# Mutating a helical minibinder against archaeal IF-5A

A leucine on a β-strand of archaeal translation initiation factor IF-5A offered the starting binder two things at once: a nonpolar side chain and a backbone open to hydrogen bonding. The binder, a 68-residue, three-helix miniprotein, covered this leucine and the surrounding strands and loops. All structures and binding outcomes here came from computational prediction, not measurement.

Target sequence: MVFRIVDVDDAAKKGAFILLDDGDTYTIQDIQYSRPGKHGHAKYRLKIKHIFSDKKKDMLYSGHDTVKCPMVEKNRGQVLDVGFDSVQIIDLTTNETKDLLLPLSEDIKSKLELGVEVEYWVSEGKVGIVEVR

Starting binder: QQTPRERRRLRRQLRRLGRIFRRKVRQHPGNRFAREMYRFIQALLANDAALTLENYRRGFREIRRANQ

This is the structural model for those sequences.
């Protein structure tokens, strides 16, 4: 479990990752910045998406708030089997086989078949397929 | 129940996997998992009667278990 604590002013970038109190990692998809009044502090509205699902959230921060920025390990694998509720892959670098949960995204699920290459991520001890290559 | 279209798709998929494991065997001759997977895939490809998803899954699970 490795993360940095970062001011939201520095962390608020499209494609960056934040770790929420639910223990899950999210990617920032959109940022709405505002400064209410002429002396108001910066406000950030972040539209974020869970990295392993279609779950989305809006988060509102002041510019002095901090967020946790977790590590996200990005890996390549090849599909060895697609089961009812799981996908078995071999990591193309380490040759380790892994059992991954069937992705919740229908776009990803529809592309899975034996022999396709996937990108899978590891963050906060959780693992999931995020792209079919 | 496997249709002819499903068999053709499986053959294509297993040829792709076979190339991956052949490469791993060439790069790492001592990798037992890769050798067994390659040999198993070639055996399925050589016998249309055995070329079924059920047989692939059963064999894959057995090979994986033996190499854990």
């Amino acid at each position: 479990m490795v993360f940095r604590i970062v001011d939201v002013d520095d962390a608020a970038k499209k494609g960056a990752f934040i770790l929420l109190d639910d223990g899950d990692t999210y990617t920032i998809q959109d940022i709405q910045y505002s400064r209410p009044g002429k002396h108001g502090h910066a406000k950030y509205r972040l539209k974020i998406k869970h990295i392993f699902s279609d779950k989305k959230k809006d988060m509102l921060y002041s510019g002095h708030d901090t967020v946790k920025c977790p590590m996200v390990e990005k890996n390549r694998g090849q599909v060895l089997d697609v089961g009812f509720d799981s996908v078995q892959i071999i990591d193309l670098t380490t040759n380790e086989t892994k059992d991954l949960l069937l992705p919740l995204s229908e776009d990803i699920k529809s592309k899975l078949e034996l022999g396709v290459e996937v990108e899978y991520w590891v963050s906060e001890g959780k693992v999931g397929i995020v792209e079919v290559r | 129940q496997q249709t002819p279209r499903e068999r053709r798709r499986l053959r294509r998929q297993l040829r792709r996997l076979g190339r991956i494991f052949r490469r791993k065997v060439r790069q790492h001759p001592g990798n037992r998992f890769a050798r067994e997977m390659y040999r198993f895939i070639q055996a399925l490809l050589a016998n249309d009667a055995a070329l079924t998803l059920e047989n692939y899954r059963r064999g894959f699970r057995e090979i994986r278990r033996a190499n854990q």

That leucine was L80. Residues discussed here belong to the target if numbered 78 or higher, and otherwise to the binder. Each candidate was built on, and compared with, the best design so far, called the reference.

## L53V/Y56H/F60Y

On helix 3, L53 had no steady target contact, Y56 hydrogen-bonded to the L80 backbone and touched L114, and F60 lay against L80, D81 and Q88. The calculation strongly disfavored this candidate. It could not be placed reliably on the target, and no single mutation could be blamed.

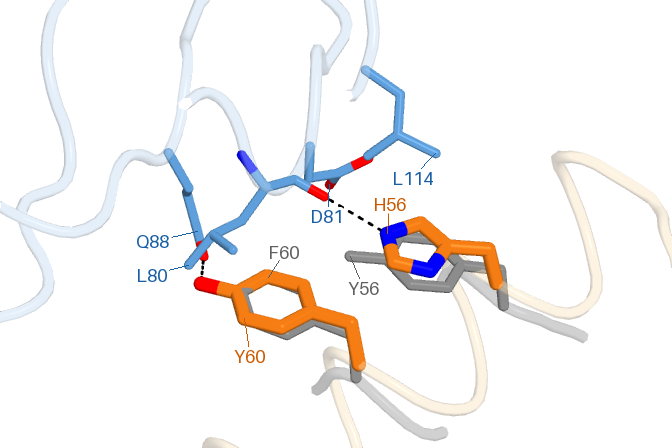
F60Y and Y56H near L80, D81, Q88 and L114, with old side chains gray, new ones orange and target residues blue. Dashes in these pictures mark polar contacts in a single prediction; a bond that most other predictions lack is treated as absent in the text.

## R16K/R23E/A66E

R16, on helix 1, rested on G115, while R23 (helix 1) and A66 (helix 3) had no lasting contacts. Computed binding went up, and this became the reference. K16 still touched G115 and neither glutamate engaged the target, so contacts did not explain the gain. The binder's reduced positive charge may have contributed.

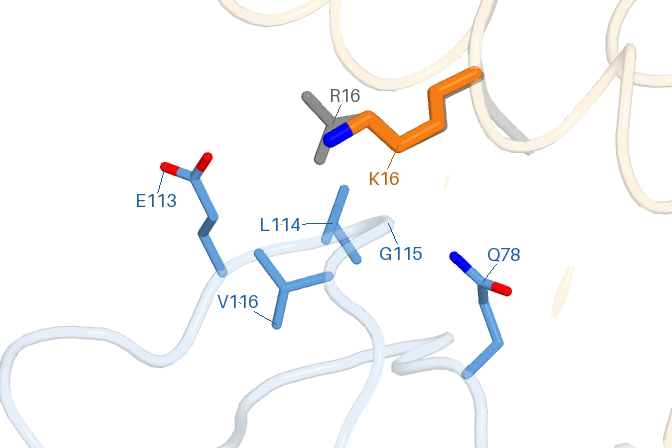
R16K beside Q78 and E113 through V116.

## Q13L/L17Q/K24F

Along helix 1, Q13 touched L114, L17 touched G115, and K24 lay against I90 and N95, hydrogen-bonding to the latter. This candidate was a far poorer predicted binder. L13 only grazed E113 and L114, Q17 met Q78 instead of G115, and F24 kept the packing without the hydrogen bond. Several small losses probably added up.

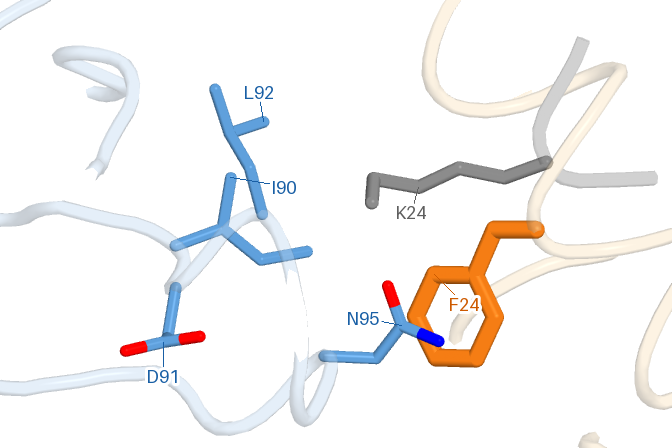
K24F near I90, D91, L92 and N95.

## Y56D

Here Y56, the partner of L114 and the L80 backbone, was changed alone. Computed binding fell sharply, and no dependable binding arrangement emerged. Aspartate was probably too short to replace the ring and its hydroxyl, and its charge would suit the leucines poorly.

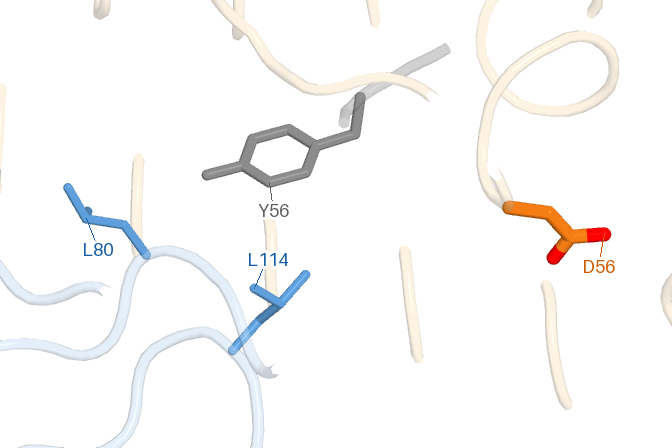
Y56D, laid onto the earlier design's pose, near L80 and L114.

## R9Y

R9, early in helix 1, formed a salt bridge with the target's E113. Tyrosine was predicted to diminish binding. It touched and hydrogen-bonded to E113, but a neutral partner apparently did not replace the charge pair. The Q13, K16 and R57 side chains also lost packing.

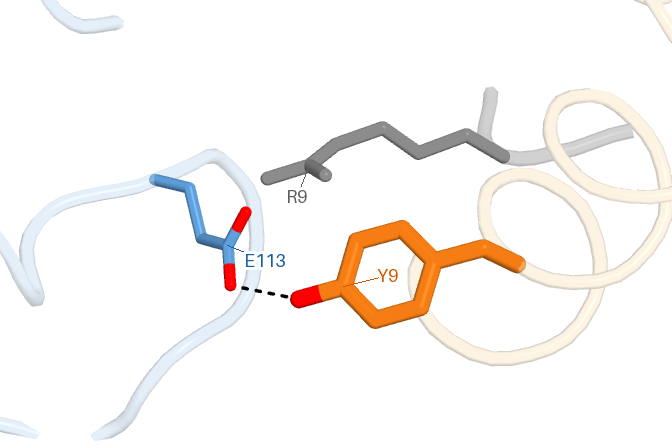
R9Y next to E113.

## R15Q

R15, on helix 1, had no consistent target partner. Computed binding stayed about level. Glutamine found no partner either, as suited a position outside the interface.

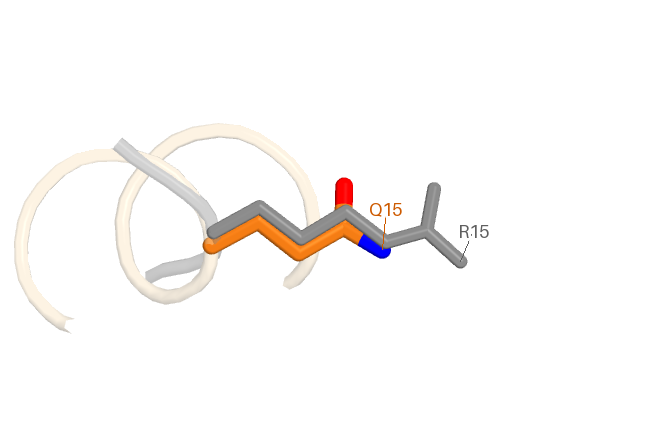
R15Q, with no target residue near enough to draw.

## R9H/F33K/R64L

R9 paired with E113, and F33 on helix 2 covered I90 and T97. R64 on helix 3 hydrogen-bonded to Q88 and T97 and formed a salt bridge with D99. The calculation disfavored the combination. H9 hydrogen-bonded to E113 without a salt bridge, echoing Y9, while K33 and L64 held no steady contacts. These losses could not be weighed separately.

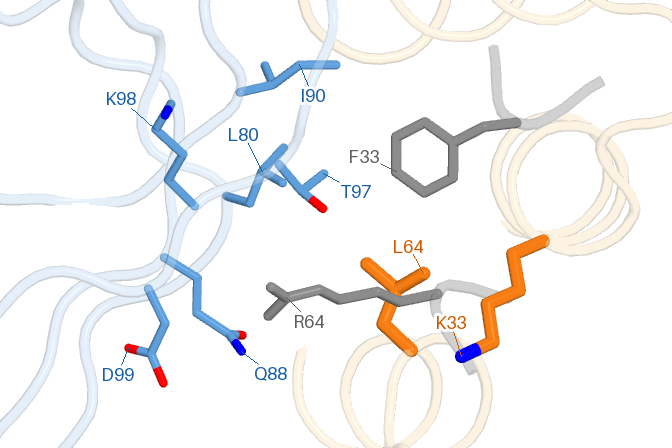
R64L and F33K near L80, Q88, I90, T97 and D99.

## N47S

N47 sat in a binder loop without lasting target contacts. The candidate was a comparable predicted binder. Serine also stayed off the target, and extra packing between Q13 and E113 brought no evident benefit.

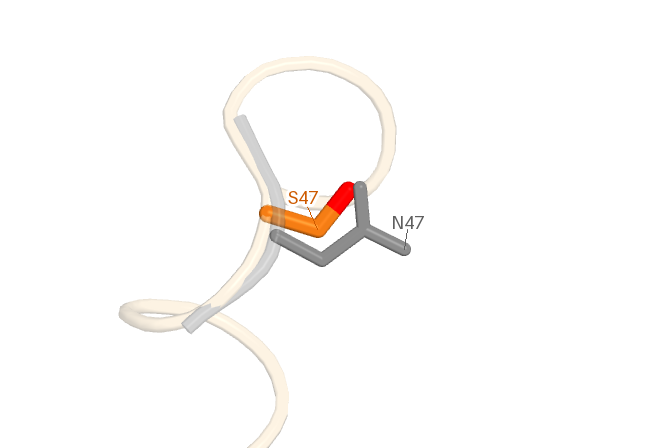
N47S, with no target residue close enough to show.

## I20F

I20, on helix 1, touched only Q78. Phenylalanine was predicted to boost binding and was carried forward. Its ring kept Q78 and reached I90 and L92, probably covering nonpolar surface that isoleucine had left open. The binder's R12 also gained a salt bridge with E113.

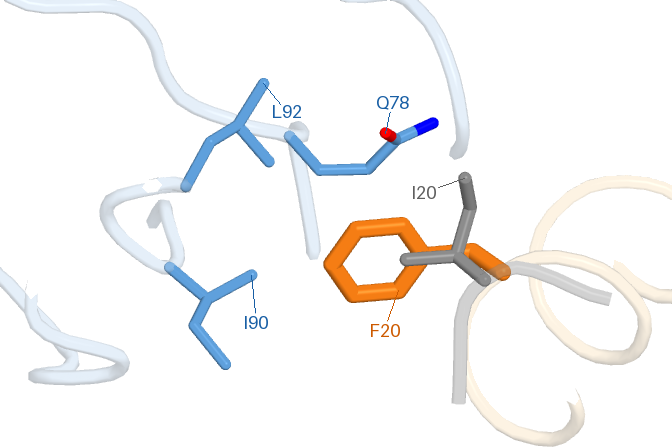
I20F among Q78, I90 and L92.

## Q13Y/L14F/F60V

Q13 now hydrogen-bonded to E113 and lay against E113 and L114. Its neighbor L14 just brushed L114, and F60 covered L80, D81 and Q88. Computed binding dropped steeply. Y13 hydrogen-bonded to the V79 backbone instead, F14 made no steady contact, and V60 scarcely reached Q88. Losing both the E113 bond and the ring over L80 was a plausible cause.

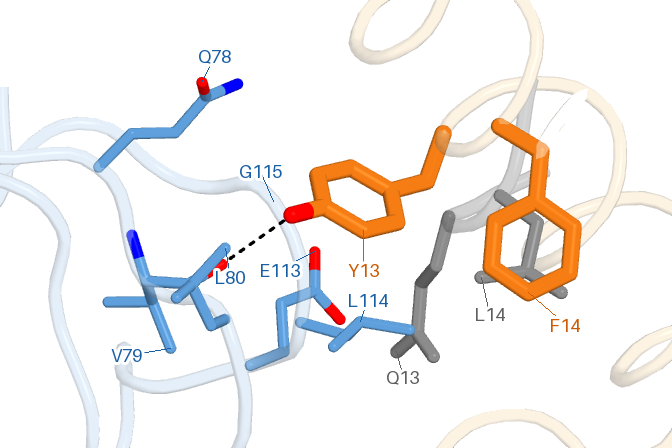
Q13Y and L14F near Q78 through L80 and E113 through G115.

## R64L

R64, with its bonds to Q88, T97 and D99, was now replaced alone. The calculation was essentially indifferent. Leucine kept only packing against T97, so the polar network appeared dispensable, perhaps because exposed bonds gain little over contact with water.

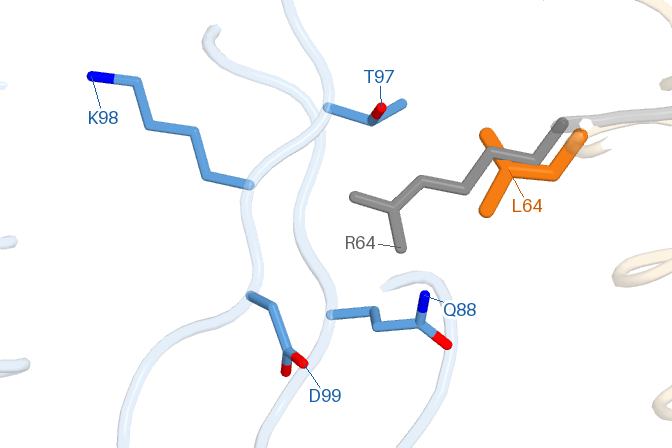
R64L near Q88, T97, K98 and D99.

## Q13I/F20L/F33D

Q13 engaged E113 and L114, F20 spanned Q78, I90 and L92, and F33 covered L80, I90 and T97. Predicted binding was roughly unchanged, and the reference stood. The binder shifted: I13 met L114 and G115, L20 kept I90 and L92, and D33 had no steady partner. New contacts from K16 to Q78, and from L17 to Q78 and L80, may have offset the losses.

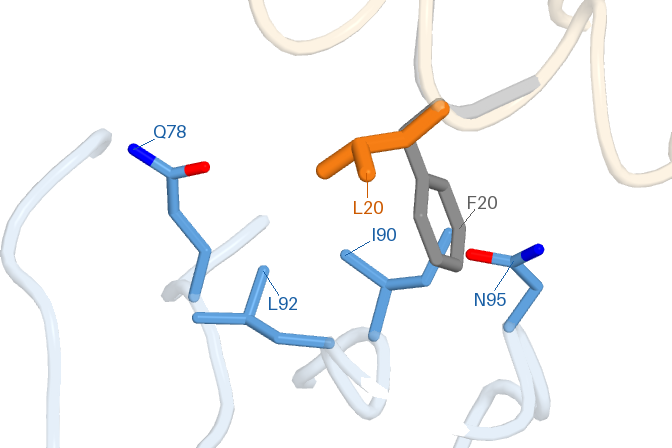
F20L near Q78, I90, L92 and N95, with the old binder laid onto the new pose.

## F21V

F21, on helix 1, pressed against the target's L80. The valine candidate was a much poorer predicted binder. V21 lost steady contact, and although L17 now touched L80, it apparently could not substitute for the large ring.

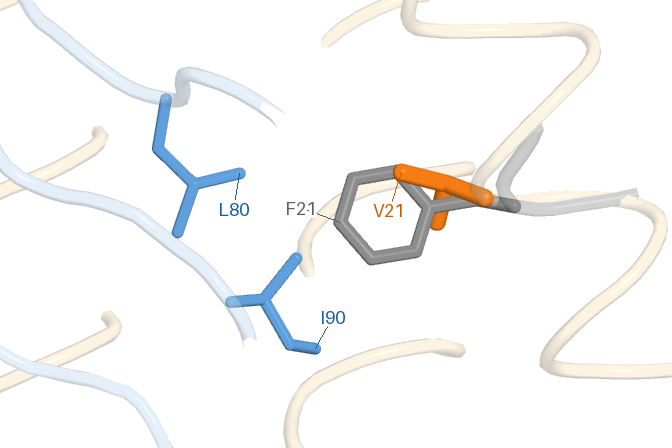
F21V near L80 and I90.

## Q13V

Q13, which bonded to E113 and touched L114, was changed on its own. Valine was strongly disfavored by the calculation. It touched only L114, and the R12 salt bridge to E113 disappeared too. Losing the hold on E113 probably mattered, although the I13 candidate had tolerated this alongside other mutations and a shifted pose.

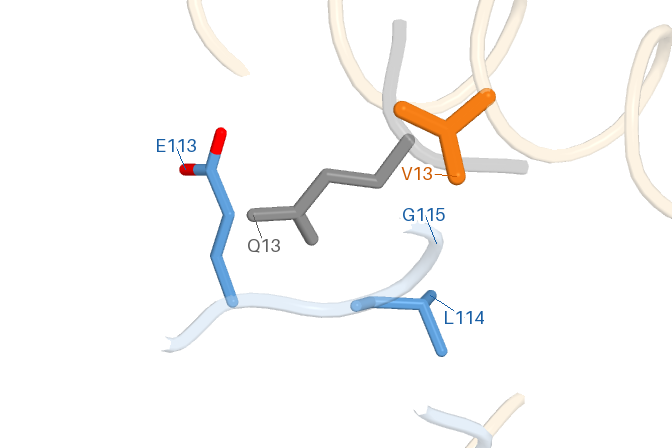
Q13V beside E113, L114 and G115.

## N31F

N31, in the loop before helix 2, made only glancing contact with N95. Computed binding rose, and the candidate became the reference. F31 lay against I90 and N95, likely extending the nonpolar cover around I90 from a position that had contributed little.

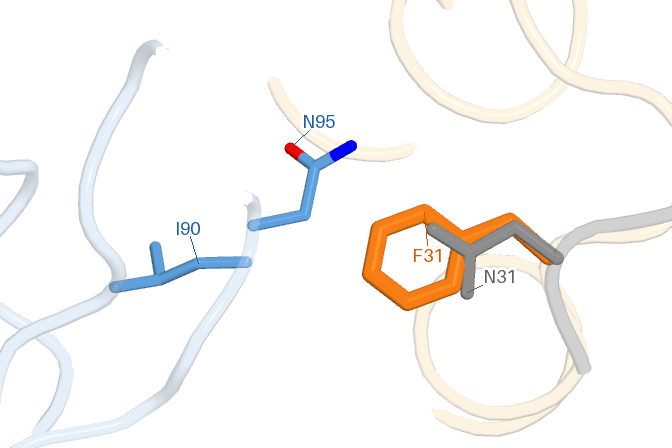
N31F against I90 and N95.

## R32A

R32, on helix 2, had no stable target contact. Alanine left computed binding about the same. It made no contact either, suggesting that this side chain mattered little despite lying between two interface rings.

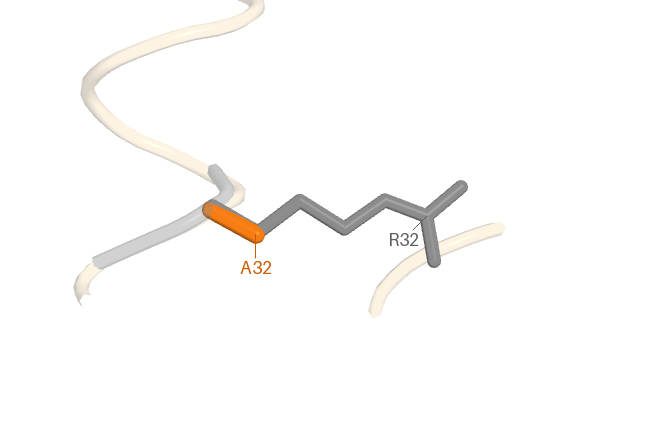
R32A, with no target residue within drawing range.

## Q13L/L17I/K24R

Q13 held E113 and L114, L17 touched G115, and K24 hydrogen-bonded to N95 and the L92 backbone. These mutations were predicted to diminish binding greatly. L13 touched E113 without a hydrogen bond, I17 added L114, and R24 kept the L92 bond but lost N95. R9 replaced R12 as the salt-bridge partner of E113. The missing hydrogen bonds were plausible causes, though not separable here.

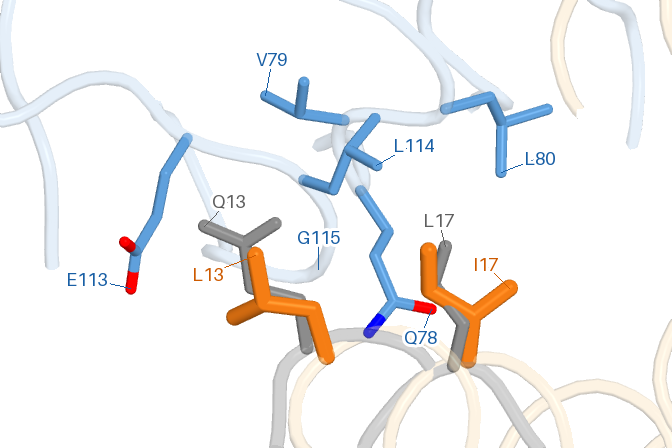
L17I and Q13L near Q78 through L80 and E113 through G115.

## The final design and what the target wants

The best design carried R16K/I20F/R23E/N31F/A66E. It was a far better predicted binder than the start, with a confidently modelled interface.

Final binder: QQTPRERRRLRRQLRKLGRFFREKVRQHPGFRFAREMYRFIQALLANDAALTLENYRRGFREIRRENQ

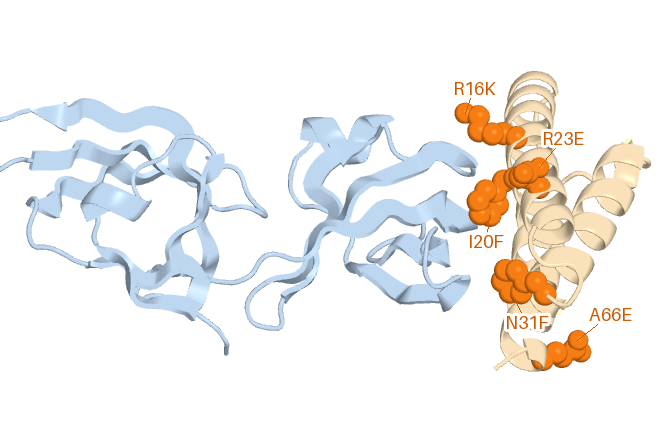
The final complex, with the target pale blue, the binder pale orange and side chains that differ from the start as orange spheres.

The predictions favored large nonpolar side chains over the target's L80, I90 and L92. Single mutations supported phenylalanine at binder positions 20, 21 and 31, and tyrosine at 56, where it bonded to the L80 backbone. F33 and F60 added cover but were never changed alone, and one candidate lost F33 without a net penalty.

Around E113, the predictions favored arginine at 9 and glutamine at 13, with R12 supplying the final salt bridge. Lysine at 24 looked worth keeping for its bond to N95, though that evidence came only from combined mutations. R57 paired with D81 but went untested. Positions 15, 32, 47 and 64 each tolerated the substitution tried.

The changes to avoid, by these predictions, were shrinking F21, putting an acid in place of Y56, and removing polar partners of E113 without compensating contacts.